The starting design is a nanobody (VHH) that sits against the strands and nearby loops of its target, the type VI secretion system amidase effector protein 4 from Pseudomonadota, using all three CDRs and part of its framework. Every structure and every effect on binding described here is predicted by computation, and none has been measured.

Target sequence: MAAALRSSWGTRDFGWSGTGSAPKAASGVQGIICFMNIPGFGGQGHIDLWDKDHAIGSAYWNAGTIWLWRLS

Starting nanobody: QVQLVESGGGSVQPGGSLRLSCVVSGYTSSNIIIGWFRQVPGKGLEWVSGIRRSNGNAYYADSVKGRFTISQDNAKNTVYLQMNSLKPEDTAMYYCAAMFLNYGYRTLEVYWGKGTQVTVSS

Structure prediction before any mutation:
């Protein structure tokens, strides 16, 4: 049997409207970051890992909505 | 729906190596992160490592950096955790998890496997 247990990580720990740069409150956090309503993305968005002061992959600070969930 | 199957756990002596596998199926988006978590009895769940499936970018908790490597084989829908230089404190149940955003509910959805035991003892 390979069924996965579904759960929610809960409401995000942080949320912002994009202003063109990383919010100070994200500094030092290890977590999952989501960028939504990115200009030109057609509504999909981008999820990445956030490592204290940078996204491991890509960051889109012009996104309309940015969410962060703390992992640790 | 989403299914995750872990394998590769076992018992080793300190300094040994193990390779965990996580076969993931049932998702349709590349906008997903696969992570490894571990739990020691009497302690909370600890994040270990993660990989963004679309580009293979990897991330590690400080406690495992330099010893563990996460990787993927997209053709096999498999994520691996190579664990080297194992220590007794790495003893735990290791879980693979698939994480993605549910835009409608504004939540981070997590699907868990059943876990695979890693035991490091001297």
């Amino acid at each position: 049997m390979a069924a996965a247990l579904r759960s929610s990580w809960g409401t995000r720990d942080f949320g912002w409207s994009g202003t063109g740069s990383a919010p100070k409150a994200a500094s030092g956090v290890q977590g999952i970051i989501c960028f939504m309503n990115i200009p030109g993305f057609g509504g999909q968005g981008h999820i990445d890992l956030w490592d204290k002061d940078h996204a491991i992959g890509s960051a889109y600070w012009n996104a309309g909505t940015i969410w962060l969930w703390r992992l640790s | 729906q989403v299914q995750l199957v872990e394998s590769g756990g076992g018992s080793v002596q300190p300094g040994g190596s193990l390779r965990l596998s996580c076969v993931v199926s049932g998702y349709t988006s590349s906008n997903i992160i696969i992570g490894w978590f571990r739990q020691v009895p009497g302690k909370g769940l600890e994040w270990v490592s993660g990989i963004r499936r679309s580009n293979g970018n990897a991330y590690y908790a400080d406690s495992v950096k330099g010893r563990f490597t996460i990787s993927q084989d997209n053709a096999k829908n498999t994520v691996y955790l190579q664990m080297n230089s194992l220590k007794p404190e790495d003893t735990a149940m290791y879980y693979c998890a698939a994480m993605f955003l549910n835009y409608g509910y504004r939540t981070l959805e997590v699907y868990w496997g059943k876990g695979t035991q890693v035991t490091v003892s001297s």

Residues are numbered sequentially along each chain, without an antibody scheme. In CDR3, Met99, Leu101 and Leu108 cover a hydrophobic patch formed by the target's Trp9, Ile32, Cys34, Met36, Trp67 and Trp69, while the binder's Tyr103 and Val110 meet target Met36 and Trp9, respectively. CDR1 and CDR2 lie along the target stretch from Gly45 to Asp51, and the framework rests against target Leu5, Trp9 and Leu71. Each variant carries swaps in the nanobody and is compared with the working design, the best one up to that point.

The first variant changes Asn31 to Asp, Arg106 to Pro and Glu109 to His, and predicted affinity stays about level. Asn31 hydrogen-bonds to the backbone of target Gly45 and Ile47, which Asp only grazes. Pro106 meets target Met36 in place of Trp67, and position 109 remains peripheral. Gains and losses may cancel, and the swaps are not kept.

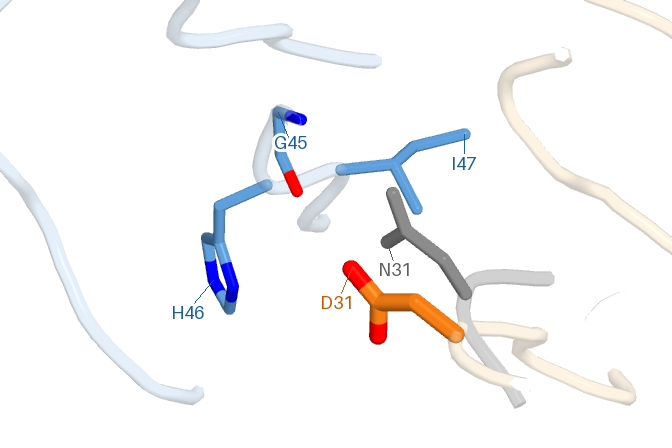
Asn31 to Asp beside target Gly45, His46 and Ile47, with the old side chain gray, the new one orange and target residues blue. In every panel, a dashed line is a polar contact in that particular model; the description keeps to bonds found in a majority of the models.

With Tyr59 to Arg, Glu109 to Trp and Val110 to Phe, the nanobody comes out behind in the prediction. Tyr59 ordinarily lies against target Gln30, Leu49, Trp50 and Ile56 and hydrogen-bonds to Asp51, while Val110 rests on target Trp9. The variant cannot be placed reliably, so disruption of these sites is only a plausible explanation.

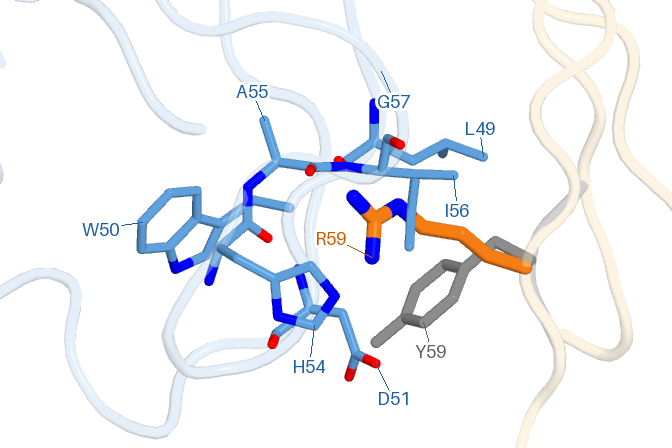
Tyr59 to Arg, overlaid on the earlier design's pose, near target Leu49, Trp50, Asp51 and Ile56.

Combining Tyr59 to Lys, Arg106 to Val and Val110 to Thr makes the design less likely to bind, by the model. Again its position is too uncertain to read contacts from. Losing a broad aromatic ring at 59 and putting a hydroxyl beside target Trp9 could each be costly, but no swap is isolated.

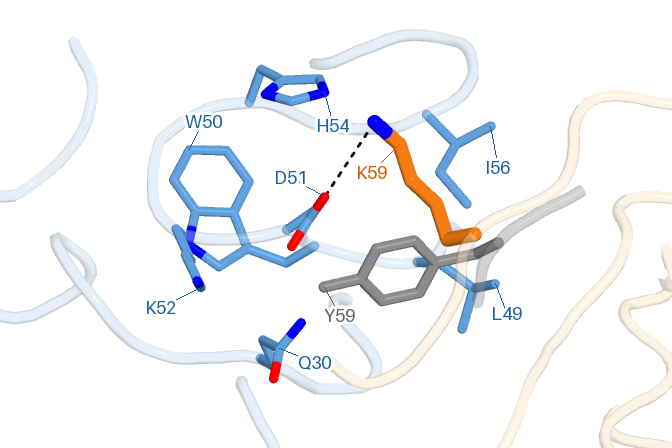
Tyr59 to Lys among target Gln30, Leu49, Trp50, Asp51 and Ile56.

Leu101 to Phe is tried alone, and predicted affinity rises sharply. Leucine touches target Cys34, Met36 and Trp67; phenylalanine keeps these and also reaches Trp69. The binder's nearby Tyr103 gains contact with target Cys34 and Gly45, plus a hydrogen bond to the His46 backbone. The larger, flat ring probably fills this patch of aromatic and sulfur-containing side chains more completely. This variant becomes the working design.

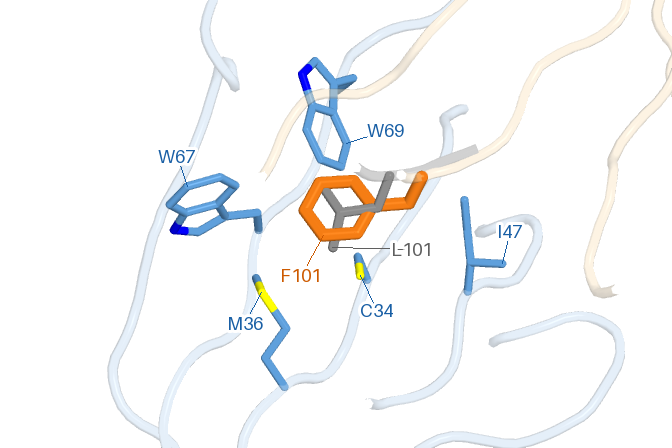
Leu101 to Phe with target Cys34, Met36, Trp67 and Trp69.

Next door, Phe100 to Trp is inferior by the score. Either ring only brushes target Ile47. Elsewhere, the binder's Val2 gains a backbone hydrogen bond with target Ala4, and its Trp112 loses contact with target Trp9, so the cost may be indirect.

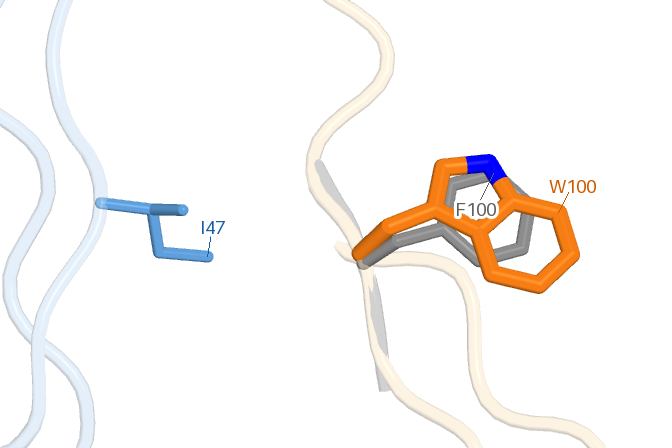
Phe100 to Trp next to target Ile47.

When Tyr103 to Asn is paired with Val110 to His, the modelled interface deteriorates badly. No dependable structure emerges. Asparagine is probably too small to span target Cys34, Met36, Gln44 and Gly45 as tyrosine does, and histidine brings bulk and polarity beside target Trp9. Either swap could be responsible.

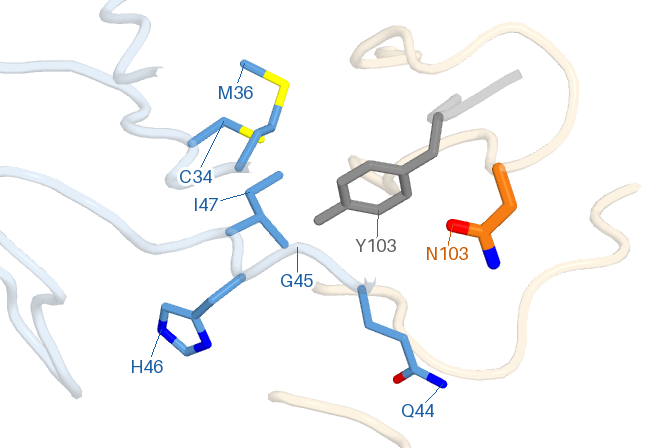
Tyr103 to Asn facing target Cys34, Met36, Gln44, Gly45 and His46.

The variant with Asn57 to Gly and Glu109 to His comes out ahead in the prediction. Glycine gives up most of the contact with target Ile56, and histidine trades the working design's salt bridge to target Arg6 for a light touch on Ser7 and Ser8. Meanwhile framework Leu45 reaches target Leu5, and framework Trp47 reaches target Gly31 and Leu49. Closer seating of the framework may outweigh the local losses, though neither swap can take the credit alone. Both are carried forward.

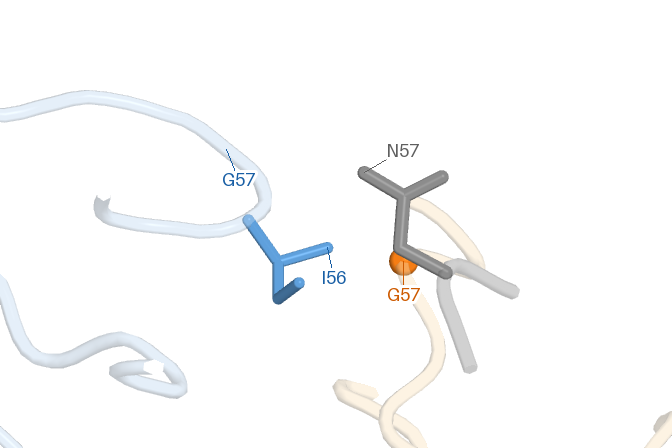
Asn57 to Gly near target Ile56 and Gly57.

Asn102 to Asp follows, and predicted affinity falls steeply. Neither side chain holds a stable contact with the target. The binder's Arg52 gains a salt bridge to target Asp48, but its Lys65 loses one to target Asp51, and its Leu108 loses a backbone hydrogen bond to target Gly10. Nothing at position 102 itself explains the drop.

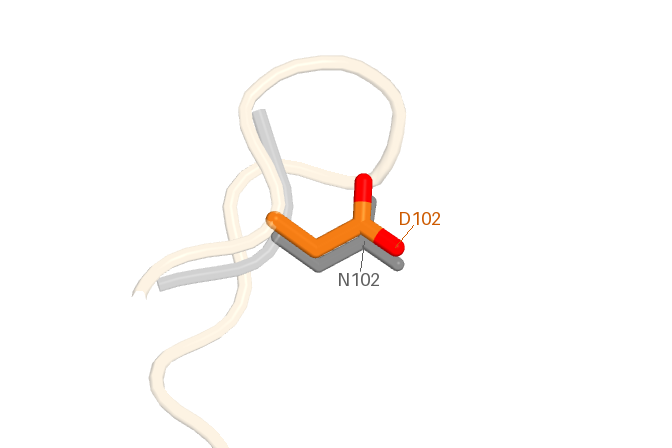
Asn102 to Asp, with no target residue near enough to draw.

A variant bearing Ile33 to Leu, Asn102 to Asp and Arg106 to Leu is far inferior by the score. Leu33 adds target Ile47 to the existing contacts with Ile32, Asp48 and Leu49, while Leu106 keeps target Trp67 but leaves Met36. Framework Trp47 also parts from target Gly31 and Leu49, suggesting poorer seating.

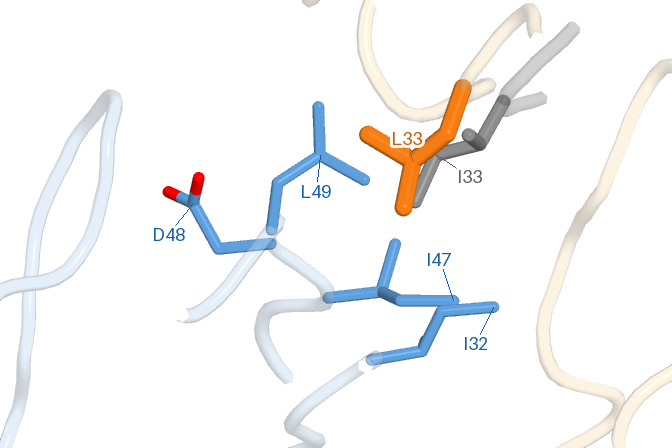
Ile33 to Leu amid target Ile32, Ile47, Asp48 and Leu49.

On its own, Arg106 to Leu leaves the design much less likely to bind, by the model. The long arginine side chain lies across target Met36 and Trp67, whereas leucine reaches only Trp67. The binder's Lys65 salt bridge and Leu108 backbone hydrogen bond also disappear, so the effect may extend beyond the swapped site.

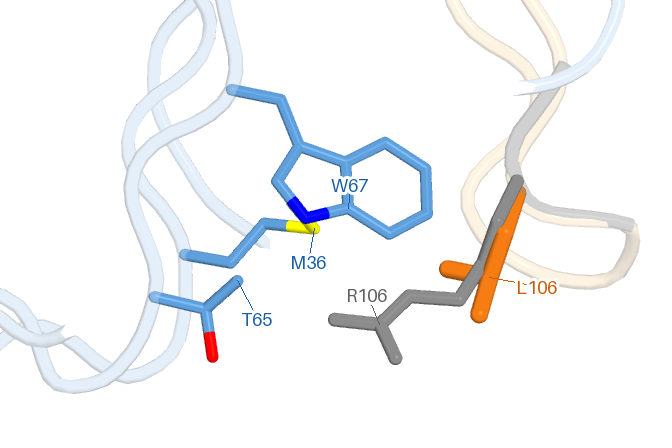
Arg106 to Leu beside target Met36, Thr65 and Trp67.

With Ala58 to Ser and Tyr103 to Phe, the modelled interface deteriorates. Position 58 only skims target Leu49 and Ile56 either way. Phe103 still covers target Cys34, Met36, Gln44 and Gly45 and rests against His46, but the hydrogen bond to the His46 backbone is gone. The missing hydroxyl is a likely cause, although the serine may contribute.

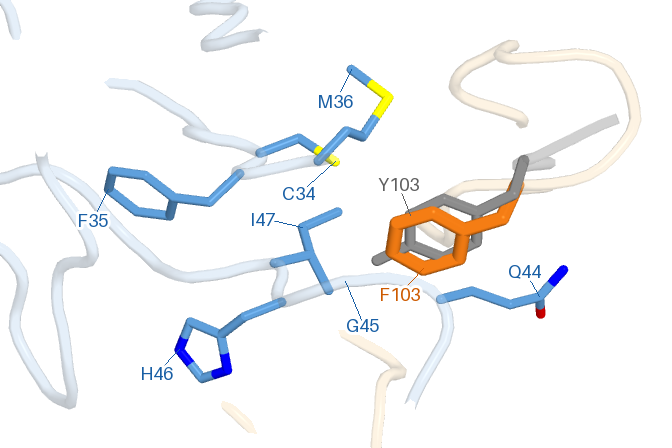
Tyr103 to Phe against target Cys34, Met36, Gln44, Gly45 and His46.

Asn55 to Gly together with Arg106 to Leu finishes about even with the working design in the prediction. Position 55 loses only a faint contact with target Gly57. Leu106 again misses target Met36, so that loss cannot fully explain why the leucine fares so poorly alone. Glycine may help the nanobody accommodate it, though the contacts do not show how. The working design stays as it is.

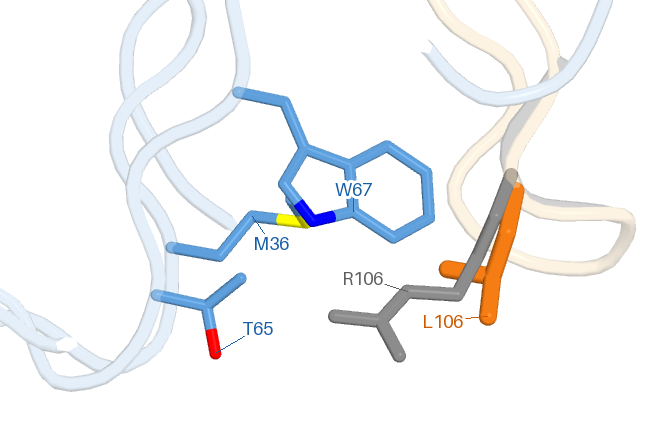
Arg106 to Leu near target Met36, Thr65 and Trp67.

When Ile33 to Leu is combined with Gly104 to Glu, predicted affinity falls a long way. Leu33 again picks up target Ile47, while framework Trp47 lets go of target Gly31 and Leu49. Position 104 has no lasting contact with the target before or after, so any effect of glutamate may come from its charge or from restricting the CDR3 backbone.

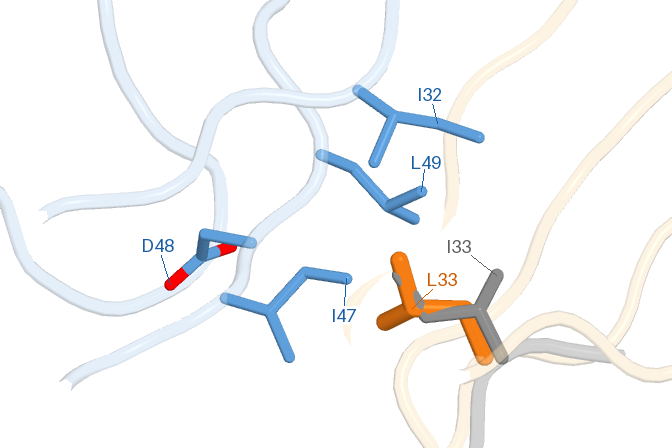
Ile33 to Leu beside target Ile32, Ile47, Asp48 and Leu49.

Pairing Ile33 to Leu with Arg106 to Leu puts the design far behind in the prediction. Leu33 gains target Ile47, Leu106 loses target Met36, and the framework loses its contacts from Trp47 to target Gly31 and Leu49 and its Lys65 salt bridge. Leu106 is already very costly alone, so this shows only that Leu33 does not rescue it.

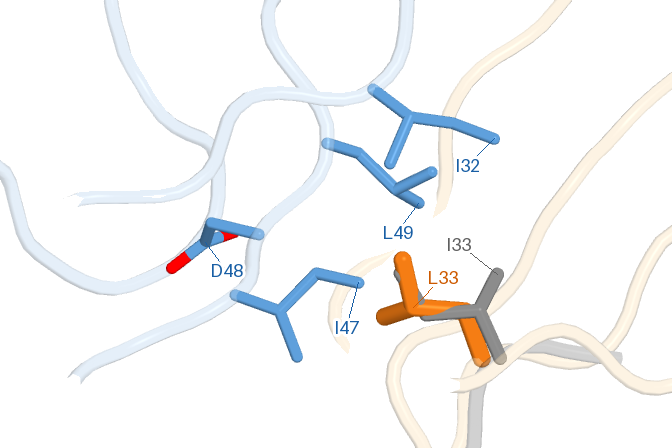
Ile33 to Leu facing target Ile32, Ile47, Asp48 and Leu49.

A variant joining Ile33 to Leu, Phe100 to Trp and Gly104 to Glu is superior by the score. The nanobody shifts on the target: Leu33 keeps target Asp48 and Leu49 but leaves Ile32, Trp100 grazes target Ile47, and Glu104 holds no stable contact. Framework Phe37 trades target Trp9 for Leu49, and framework Trp47 trades target Gln30 and Gly31 for Ile56. The binder's Arg52 forms a salt bridge with target Asp48, but it also does so in several losing variants. Trp100 alone and Leu33 with Glu104 both lost earlier, so the gain probably belongs to the combination and the new seating it allows. All three swaps enter the working design.

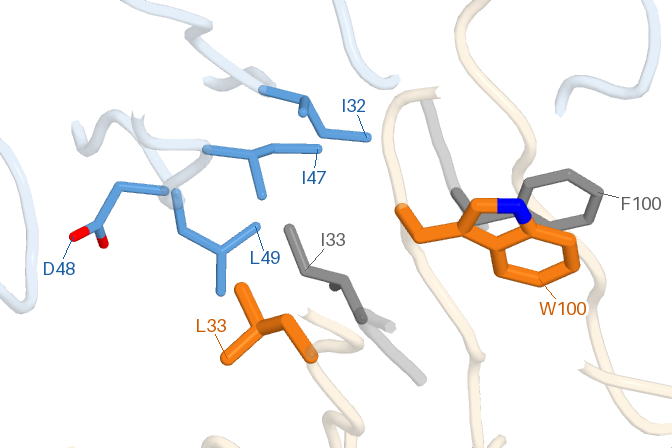
Ile33 to Leu and Phe100 to Trp with target Ile32, Ile47, Asp48 and Leu49.

Asn102 to Asp is tried on this new background, and predicted affinity is essentially unchanged. The position still has no settled partner on the target. The contacts do not explain why a formerly damaging swap is now tolerated, and Asn102 is retained.

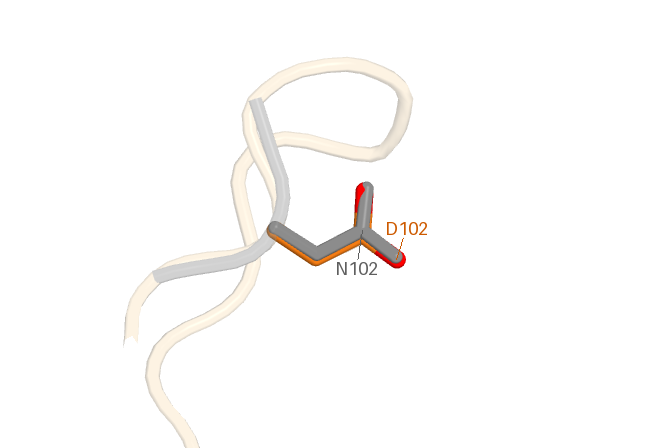
Asn102 to Asp, with no target residue close enough to show.

With Val110 to Ile, the modelled interface deteriorates severely. Isoleucine still rests on target Trp9 and even adds a backbone hydrogen bond with target Ser7, so the contacts do not account for the loss. One possibility is that the site has too little room for an extra methyl group. Valine stays.

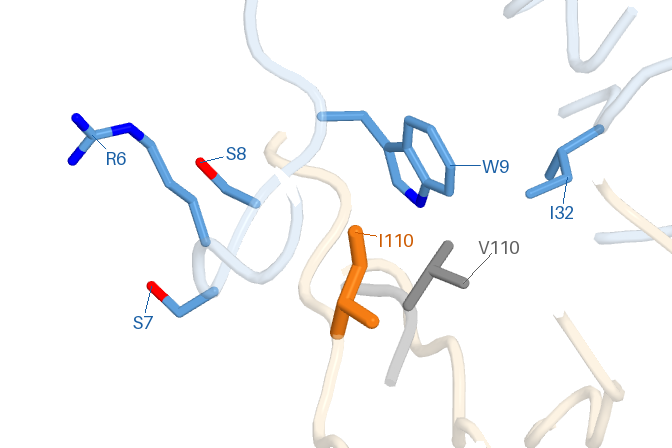
Val110 to Ile near target Arg6, Ser7, Ser8, Trp9 and Ile32.

The best design overall carries Ile33 to Leu, Asn57 to Gly, Phe100 to Trp, Leu101 to Phe, Gly104 to Glu and Glu109 to His. It comes out far ahead of the starting design in the prediction, and its interface is modelled with confidence.

Final nanobody: QVQLVESGGGSVQPGGSLRLSCVVSGYTSSNILIGWFRQVPGKGLEWVSGIRRSNGGAYYADSVKGRFTISQDNAKNTVYLQMNSLKPEDTAMYYCAAMWFNYEYRTLHVYWGKGTQVTVSS

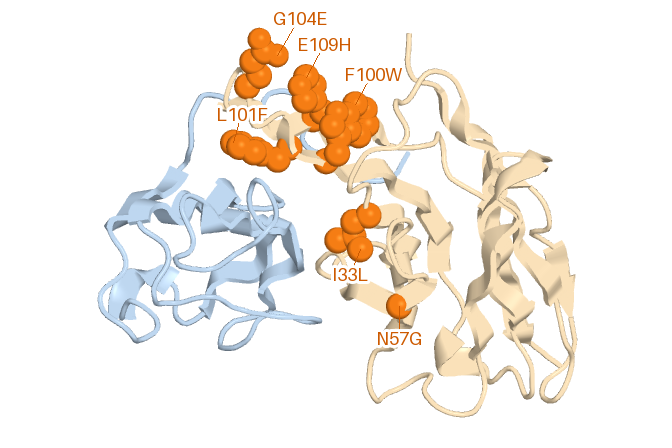
The whole final complex, with the target pale blue, the nanobody pale orange and the side chains that differ from the start as orange spheres.

Against this target, the predictions favor aromatic side chains in CDR3 over the hydrophobic face of the strands. The clearest case is phenylalanine at binder position 101, which spans target Cys34, Met36, Trp67 and Trp69. Tyrosine at 103 adds a second ring and a hydrogen bond to the target's His46 backbone. The binder's nonpolar Met99, Leu108 and Val110 complete the cover around target Ile32 and Trp9, and its long Arg106 lies on target Trp67. Along the target's Ile47 to Ile56 stretch, the favored design uses an aliphatic residue at 33, arginine at 52 opposite target Asp48, and aromatic rings at 37, 47 and 59, while framework Leu45, Tyr95 and Trp112 gather around target Leu5.

The predictions argue against larger or polar residues at 110, long cationic ones at 59 and replacing the tyrosine at 103, although most of those swaps were tried alongside others. Leu33, Trp100, Asp102, Glu104 and Leu106 each fare differently depending on the rest of the nanobody, so they are best judged in combination, even where they hardly meet the target.